# Designing a minibinder against a transposase

A tryptophan in the N-terminal loop of this transposase sits at one side of a site that also includes an exposed β-strand and several charged loop residues. The binder was an 85-residue miniprotein. All structures and binding verdicts here came from computation, with no experimental measurement behind them.

Target sequence: MLVNWTQPKHVFIVCGKTDLRKGIDGLAAVVAENYDLDLFDDSLFLFCGTRNDRFKGLYWDGEGFILLYKRFENGGLRWPRHRNDAVQLSRRQIKLLLEGISPLPVKRVKPASNGHLY

Starting binder: GLYPPSRTMNQILEILAEAAKDPYTELEVEKDGNDIDVYVKKGGETVLEVHYQNKNGKYTFEEFKEIVETYYEKAKEIYKERLKQ

The predicted pose of the binder on its target:
Amino acid sequence: MLVNWTQPKHVFIVCGKTDLRKGIDGLAAVVAENYDLDLFDDSLFLFCGTRNDRFKGLYWDGEGFILLYKRFENGGLRWPRHRNDAVQLSRRQIKLLLEGISPLPVKRVKPASNGHLY
Amino acid sequence: GLYPPSRTMNQILEILAEAAKDPYTELEVEKDGNDIDVYVKKGGETVLEVHYQNKNGKYTFEEFKEIVETYYEKAKEIYKERLKQ
Repeated sequence: MLVNWTQPKHVFIVCGKTDLRKGIDGLAAVVAENYDLDLFDDSLFLFCGTRNDRFKGLYWDGEGFILLYKRFENGGLRWPRHRNDAVQLSRRQIKLLLEGISPLPVKRVKPASNGHLY
Repeated sequence: GLYPPSRTMNQILEILAEAAKDPYTELEVEKDGNDIDVYVKKGGETVLEVHYQNKNGKYTFEEFKEIVETYYEKAKEIYKERLKQ
């Protein structure tokens, strides 16, 4: 695991391509300007650029930012490139992403709410 | 002083412990102004970077470096012993 996923309250994947030459302040601006999400709410944001063998993660830990960069030796990421949103990932989806599988292949599950049974 | 580490430090140490599972990696820690950069290299190539914004100077560079290097080397020893078993 690149980050202990049990510690961040939220993990977001920033879909599309992000300029990974950006540092902490640049990536924080991407989040603040484009997604109306709270950078400071114990959240990890994941970014991918044009190359699928690497990503960056931006995390506010209550005292400062951590910027993580990881490059994979083999295989690549299946990053959502046809969307322009930031999506919260479950622990299962994070695991899929890190295994080189698209994190958003999960089919929509019918809501169990409202007492309707199917 | 010694542990328990701050929350920031704990996050960084967990990242480094995962990297330490690969016995062919080496840790480098560098000062970048007020910030601290941690690199994990394999065969001269950087495979992991952690850039820490040392806001409020919670750790001196020397304290930070000692903590992460000590932890990383301990983690490598633990994983090396597991491989023998």

In the starting model, the binder's third strand paired with the target's backbone between F65 and R71, while its first helix lay over target Q7, Y59 and I66. Each design was compared with the working design, meaning the best one up to that point. All mutations refer to the binder.

## 1. K58N

K58N sent predicted binding downward. The binder's loop lysine had packed against target E63 and formed a salt bridge with it, whereas the mutant had no reliable pose. Asparagine is shorter and neutral, so losing that charge pair is a plausible cause.

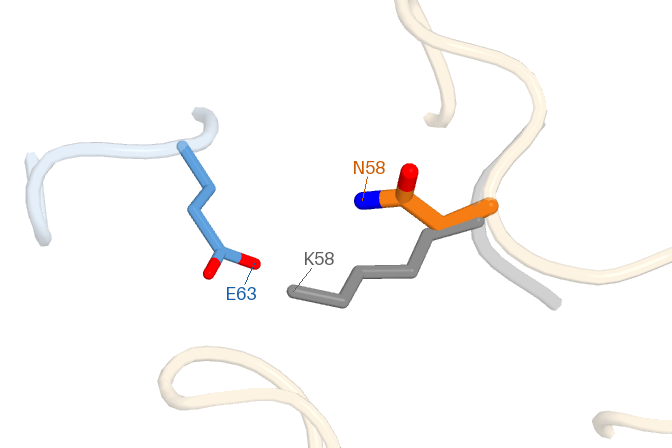
K58N beside target E63, with the old side chain in gray, the new one in orange and target residues in blue. Here and below, any dashes link polar atoms that lie close in one sampled model; the discussion ignores those that don't recur across predictions.

## 2. E49L + K58Q

With E49L + K58Q applied, the interface was predicted to weaken. Binder E49, in strand 3, had made backbone hydrogen bonds with target Y69 and rested against it. The variant could not be placed confidently. Glutamine again removed the charge facing target E63, so the leucine cannot be judged separately.

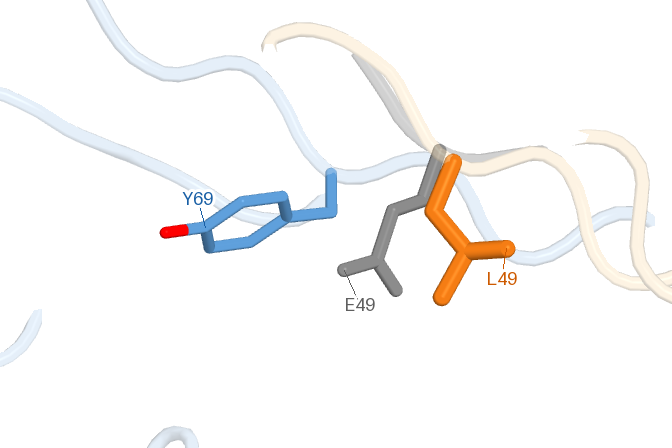
E49L with target Y69.

## 3. S6T + N10D

The S6T + N10D mutant was expected to bind less avidly than the working design. Binder S6, in a loop, had only grazed target E63, and N10 in helix 1 had no consistent partner. These sparse contacts do not explain why no dependable pose emerged.

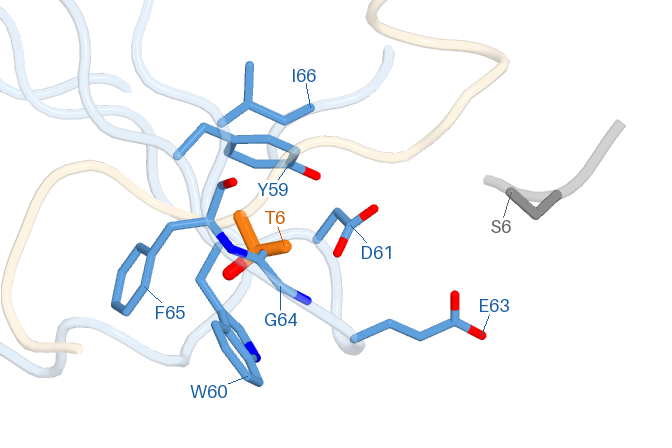
S6T laid onto the earlier design's pose, near target Y59, D61, E63 and I66.

## 4. E14Y

For E14Y, predicted binding stayed about the same. The helix 1 glutamate had hydrogen-bonded to target N4 and packed against it. Tyrosine gave up the bond but lay against both N4 and W5, while binder E18 and K58 lost their packing on target M1 and E63. Gains and losses apparently balanced, and E14 stayed.

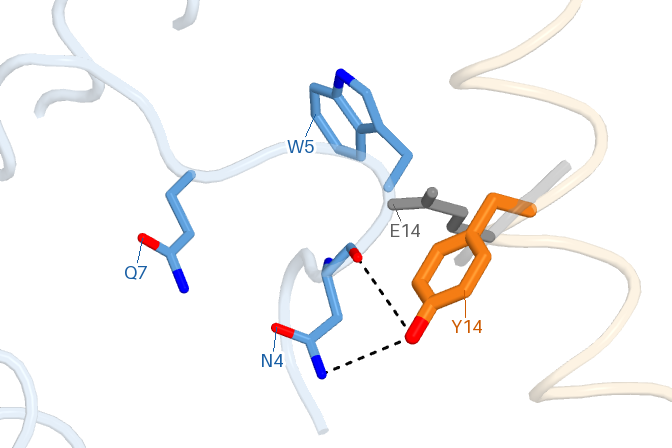
E14Y with target N4, W5 and Q7.

## 5. Q11E + H51Y

Q11E + H51Y brought a decline in predicted affinity. Binder Q11, in helix 1, had hydrogen-bonded to target Q7 and touched Y59, while H51 had paired with target L67 along the strand. No trustworthy pose remained. Either a partly buried charge or the larger ring could have been responsible.

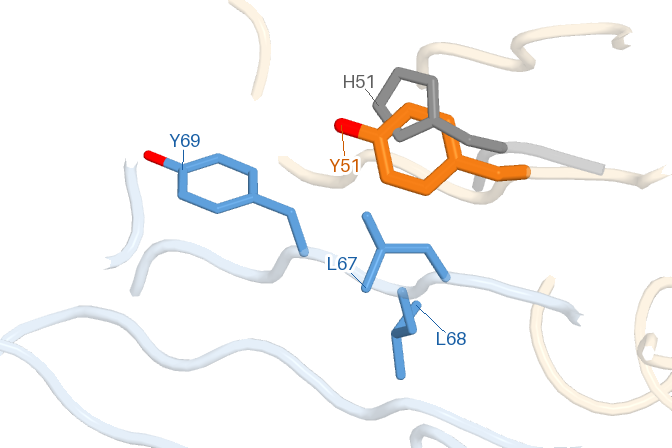
H51Y laid onto the earlier design's pose, with target L67, L68 and Y69.

## 6. Q53L

Q53L lowered predicted binding. In the loop after strand 3, binder Q53 had rested on target I24 and made backbone hydrogen bonds with F65. Leucine might seem a natural neighbour for isoleucine, yet the complex became uncertain. Glutamine's reach or polar tip may matter here.

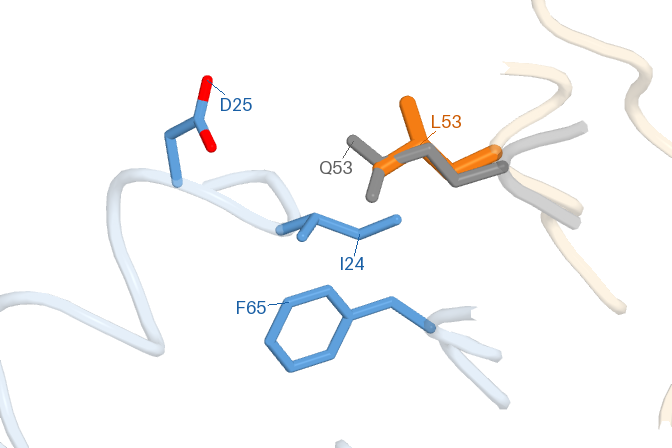
Q53L with target I24, D25 and F65.

## 7. N10H + E18V + L48Y + V50S

Applying N10H + E18V + L48Y + V50S was predicted to loosen the interaction. In helix 1, binder N10 had no regular contact and E18 had bonded to the backbone of target M1. In strand 3, L48 had packed against target L68 and K70, and V50 had brushed I66 through L68. Without a credible pose, no culprit could be identified, though serine is a poor match for such nonpolar neighbours.

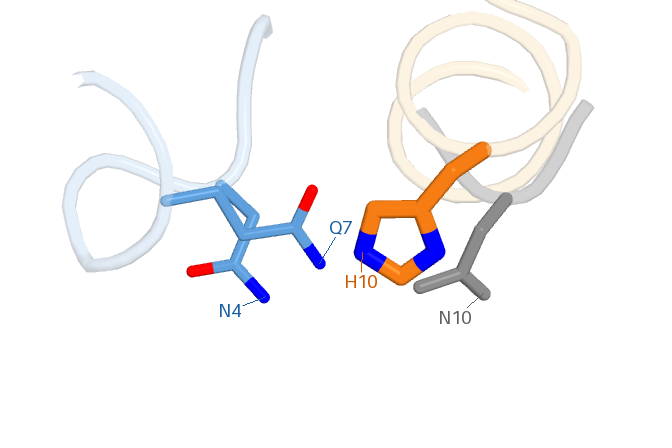
N10H laid onto the earlier design's pose, near target N4 and Q7.

## 8. Q11F

The Q11F mutant was predicted to bind far more avidly, and it became the working design. Glutamine had reached only target Q7 and Y59. Phenylalanine gave up the hydrogen bond to Q7 but nestled among W5, Q7, P8, Y59 and I66, probably filling a largely hydrophobic pocket that glutamine had left underused.

Elsewhere, binder Y52 gained packing on target I66 and K55 on E63, while E14 lost its bond to target N4 and K58 its packing on E63.

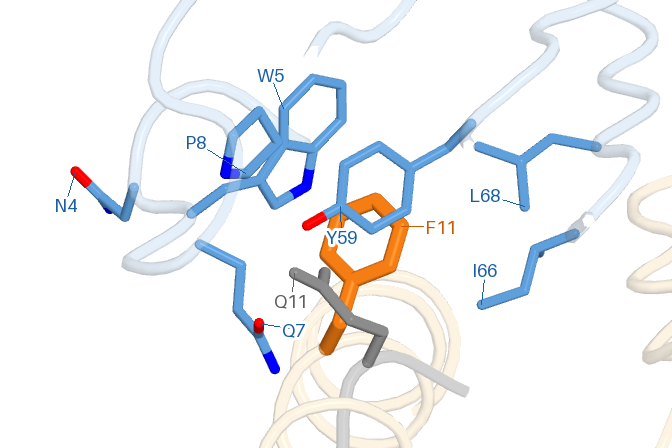
Q11F among target W5, Q7, P8, Y59 and I66.

## 9. R7K + T8K + E14S + V50I

For R7K + T8K + E14S + V50I, modelled binding deteriorated sharply. In helix 1, binder R7 had formed a salt bridge with target D42, which lysine hardly reached. K8 still contacted target D61 and I66, but bonded to D61 only through backbone. S14 traded contacts with target W5 and T6 for N4, and I50 packed on target L68 as valine had. Binder F11 also lost W5, suggesting that the helix sat less well overall.

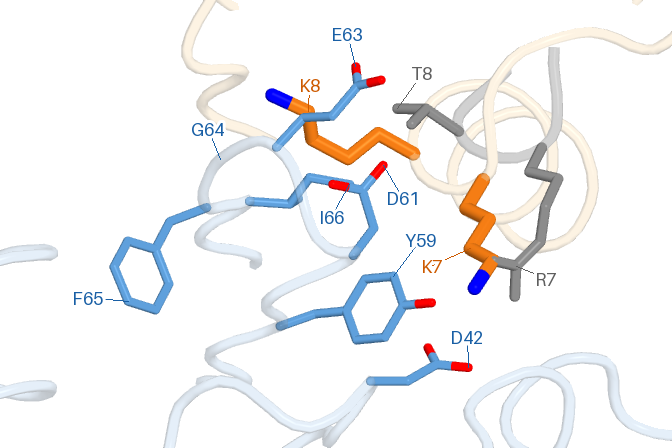
T8K and R7K with target D42, Y59, D61 and I66.

## 10. F11L + V50I

F11L + V50I reduced predicted affinity. Binder L11 retained target Q7 and Y59 but lost W5, P8 and I66, while position 50 still rested on target L68. The smaller side chain at 11 is the likelier cause, although it was not tested alone.

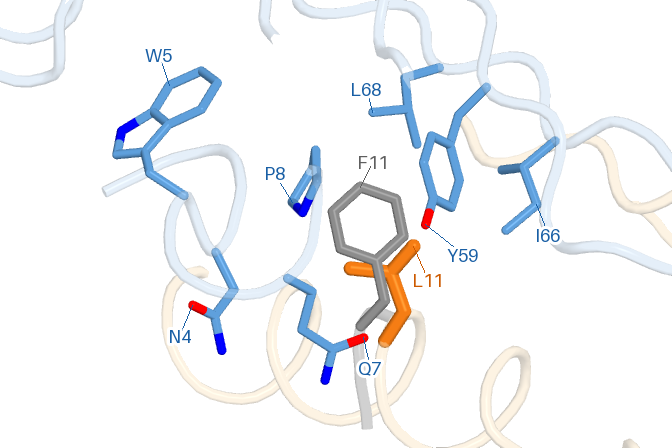
F11L with target W5, Q7, P8, Y59 and I66.

## 11. N10K + K58R

N10K + K58R moved predicted binding upward, and both mutations were carried forward. Binder N10 had skimmed target Q7, whereas K10 had no lasting contact. R58 preserved the salt bridge to target E63, and binder H51 and Y52 lost some packing. The contacts do not account for the gain, though added positive charge may suit the acidic residues on this part of the target.

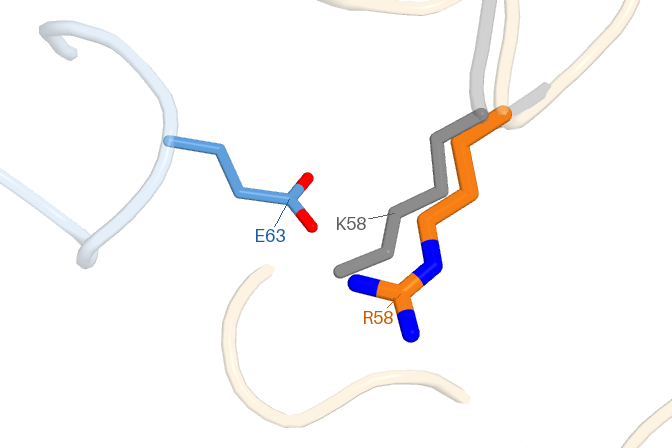
K58R with target E63.

## 12. A19E + T46N + E49V + K55N

With A19E + T46N + E49V + K55N, the interface was predicted to strengthen, and this became the working design. In helix 1, binder E19 formed a salt bridge with target K70 where alanine had made no steady contact. N46 made a backbone hydrogen bond to target R71, which threonine had scarcely touched. V49, a good strand former, kept the pairing and packing with target Y69.

In the loop, N55 exchanged packing on target E63 and G64 for a bond to the E63 backbone. Binder V47 also gained a backbone bond to K70. The credit belongs to the set as a whole.

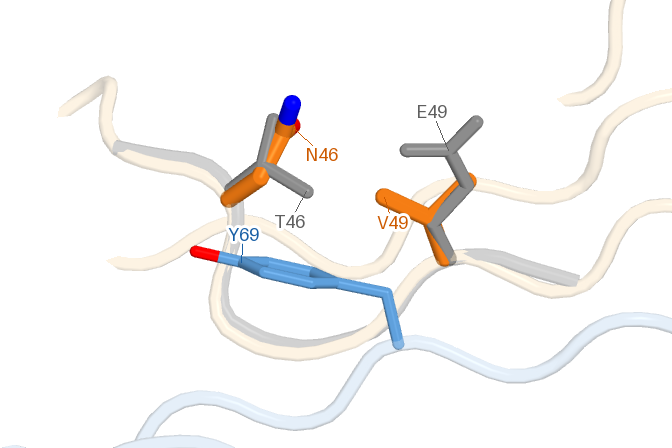
E49V and T46N, with target Y69.

## 13. R7D + N46T + V49E + H51F

The R7D + N46T + V49E + H51F mutant was expected to bind far less avidly. Binder D7 lost arginine's contacts with target Q7, D42 and Y59. T46 dropped the bond to target R71, and E49 kept its backbone pairing with Y69 but not its packing. F51 stayed paired with target L67 and reached I24, evidently too little to compensate.

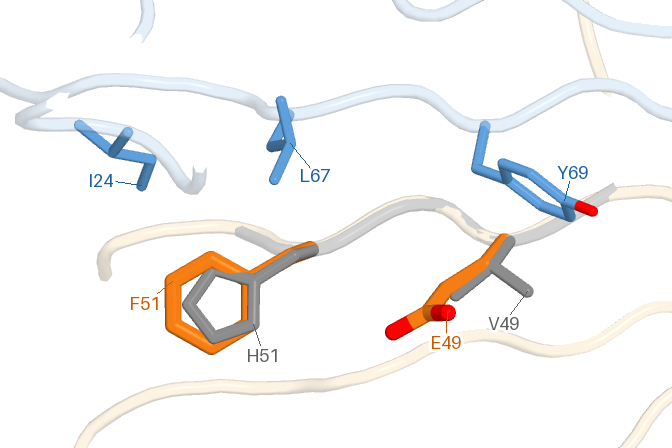
H51F and V49E with target I24, L67 and Y69.

## 14. I12K + H51Y

For I12K + H51Y, predicted binding fell steeply, leaving no convincing pose. Binder I12, in helix 1, had packed against target I66, an unwelcoming neighbour for a charge. However, tyrosine again replaced the histidine paired with target L67, as in design 5, so either mutation could be at fault.

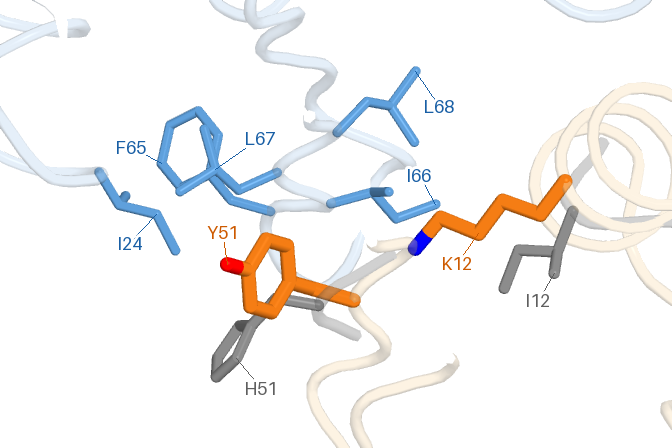
H51Y and I12K laid onto the earlier design's pose, with target I24, I66 and L67.

## 15. R7D + H51F

R7D + H51F caused a large drop in predicted affinity, even with binder N46 and V49 intact. F51 kept its backbone pairing and packed on target L67, while D7 had no stable contact. Replacing the salt-bridge partner of target D42 with another acid is the more persuasive explanation, but the two mutations were never separated.

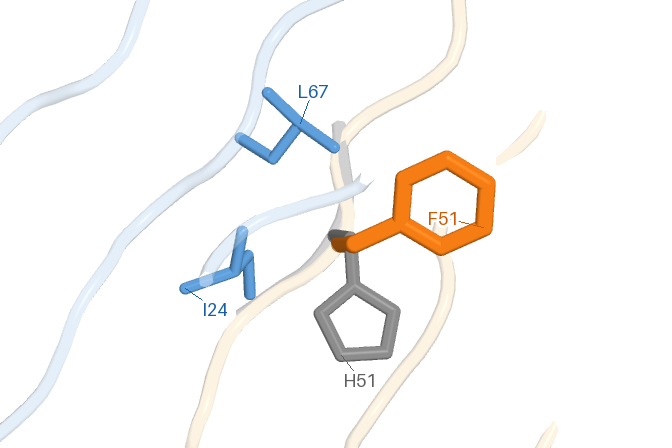
H51F with target I24 and L67.

## 16. E14K + E19R + R58Q + I78M

E14K + E19R + R58Q + I78M sent predicted binding far downward. Binder K14 still packed on target N4. R19 bonded to the backbone of target R71 but gave up the salt bridge with K70, and Q58 lost the one with E63. In helix 2, M78 no longer held target L2. Binder F11 also swapped target I66 for L68, so several losses probably added up.

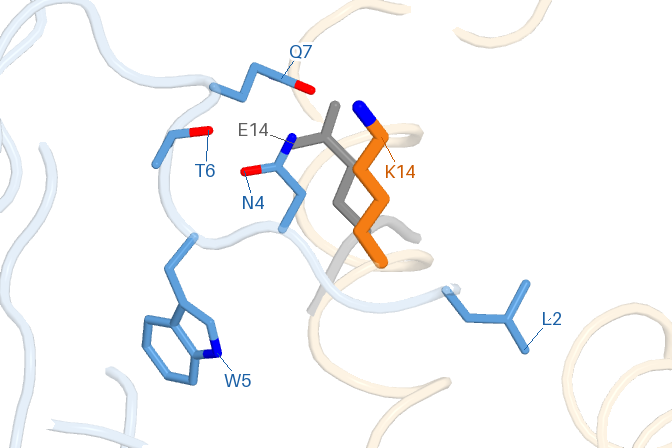
E14K with target L2, N4, W5, T6 and Q7.

## The overall best

Design 12 was the best, with a confidently modelled interface and far better predicted binding than the start. It carried N10K + Q11F + A19E + T46N + E49V + K55N + K58R.

Final binder: GLYPPSRTMKFILEILAEEAKDPYTELEVEKDGNDIDVYVKKGGENVLVVHYQNNNGRYTFEEFKEIVETYYEKAKEIYKERLKQ

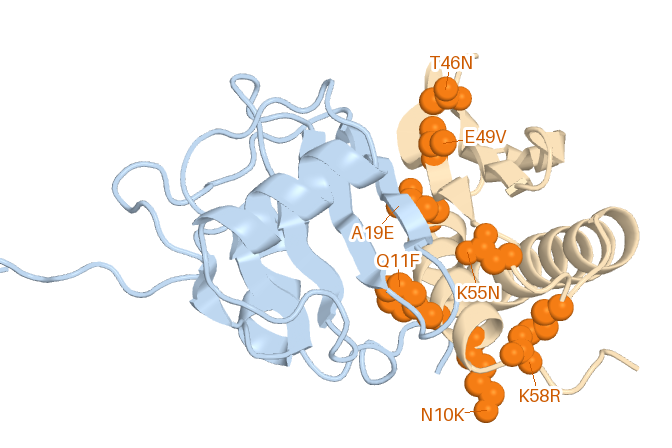
The final complex, with the target in pale blue, the binder in pale orange and side chains that differ from the start as orange spheres.

## What this target wants

The predictions favored phenylalanine at binder position 11, against target W5, P8, Y59 and I66. This was the only gain traced to a single mutation. Around it, the best model used nonpolar I12, I15 and V50 to cover target I66 and L68. Strand 3 paired with the target's backbone, and glutamine was preferred over leucine just beyond it, at 53.

At the rim, the predictions favored complementary charges: binder R7 facing target D42, arginine or lysine at 58 facing E63, and E19 facing K70. A neutral amide at 58 is best avoided. Acid at 7, lysine at 12, leucine at 11, arginine at 19 and tyrosine or phenylalanine at 51 also deserve caution, although each appeared only alongside other mutations.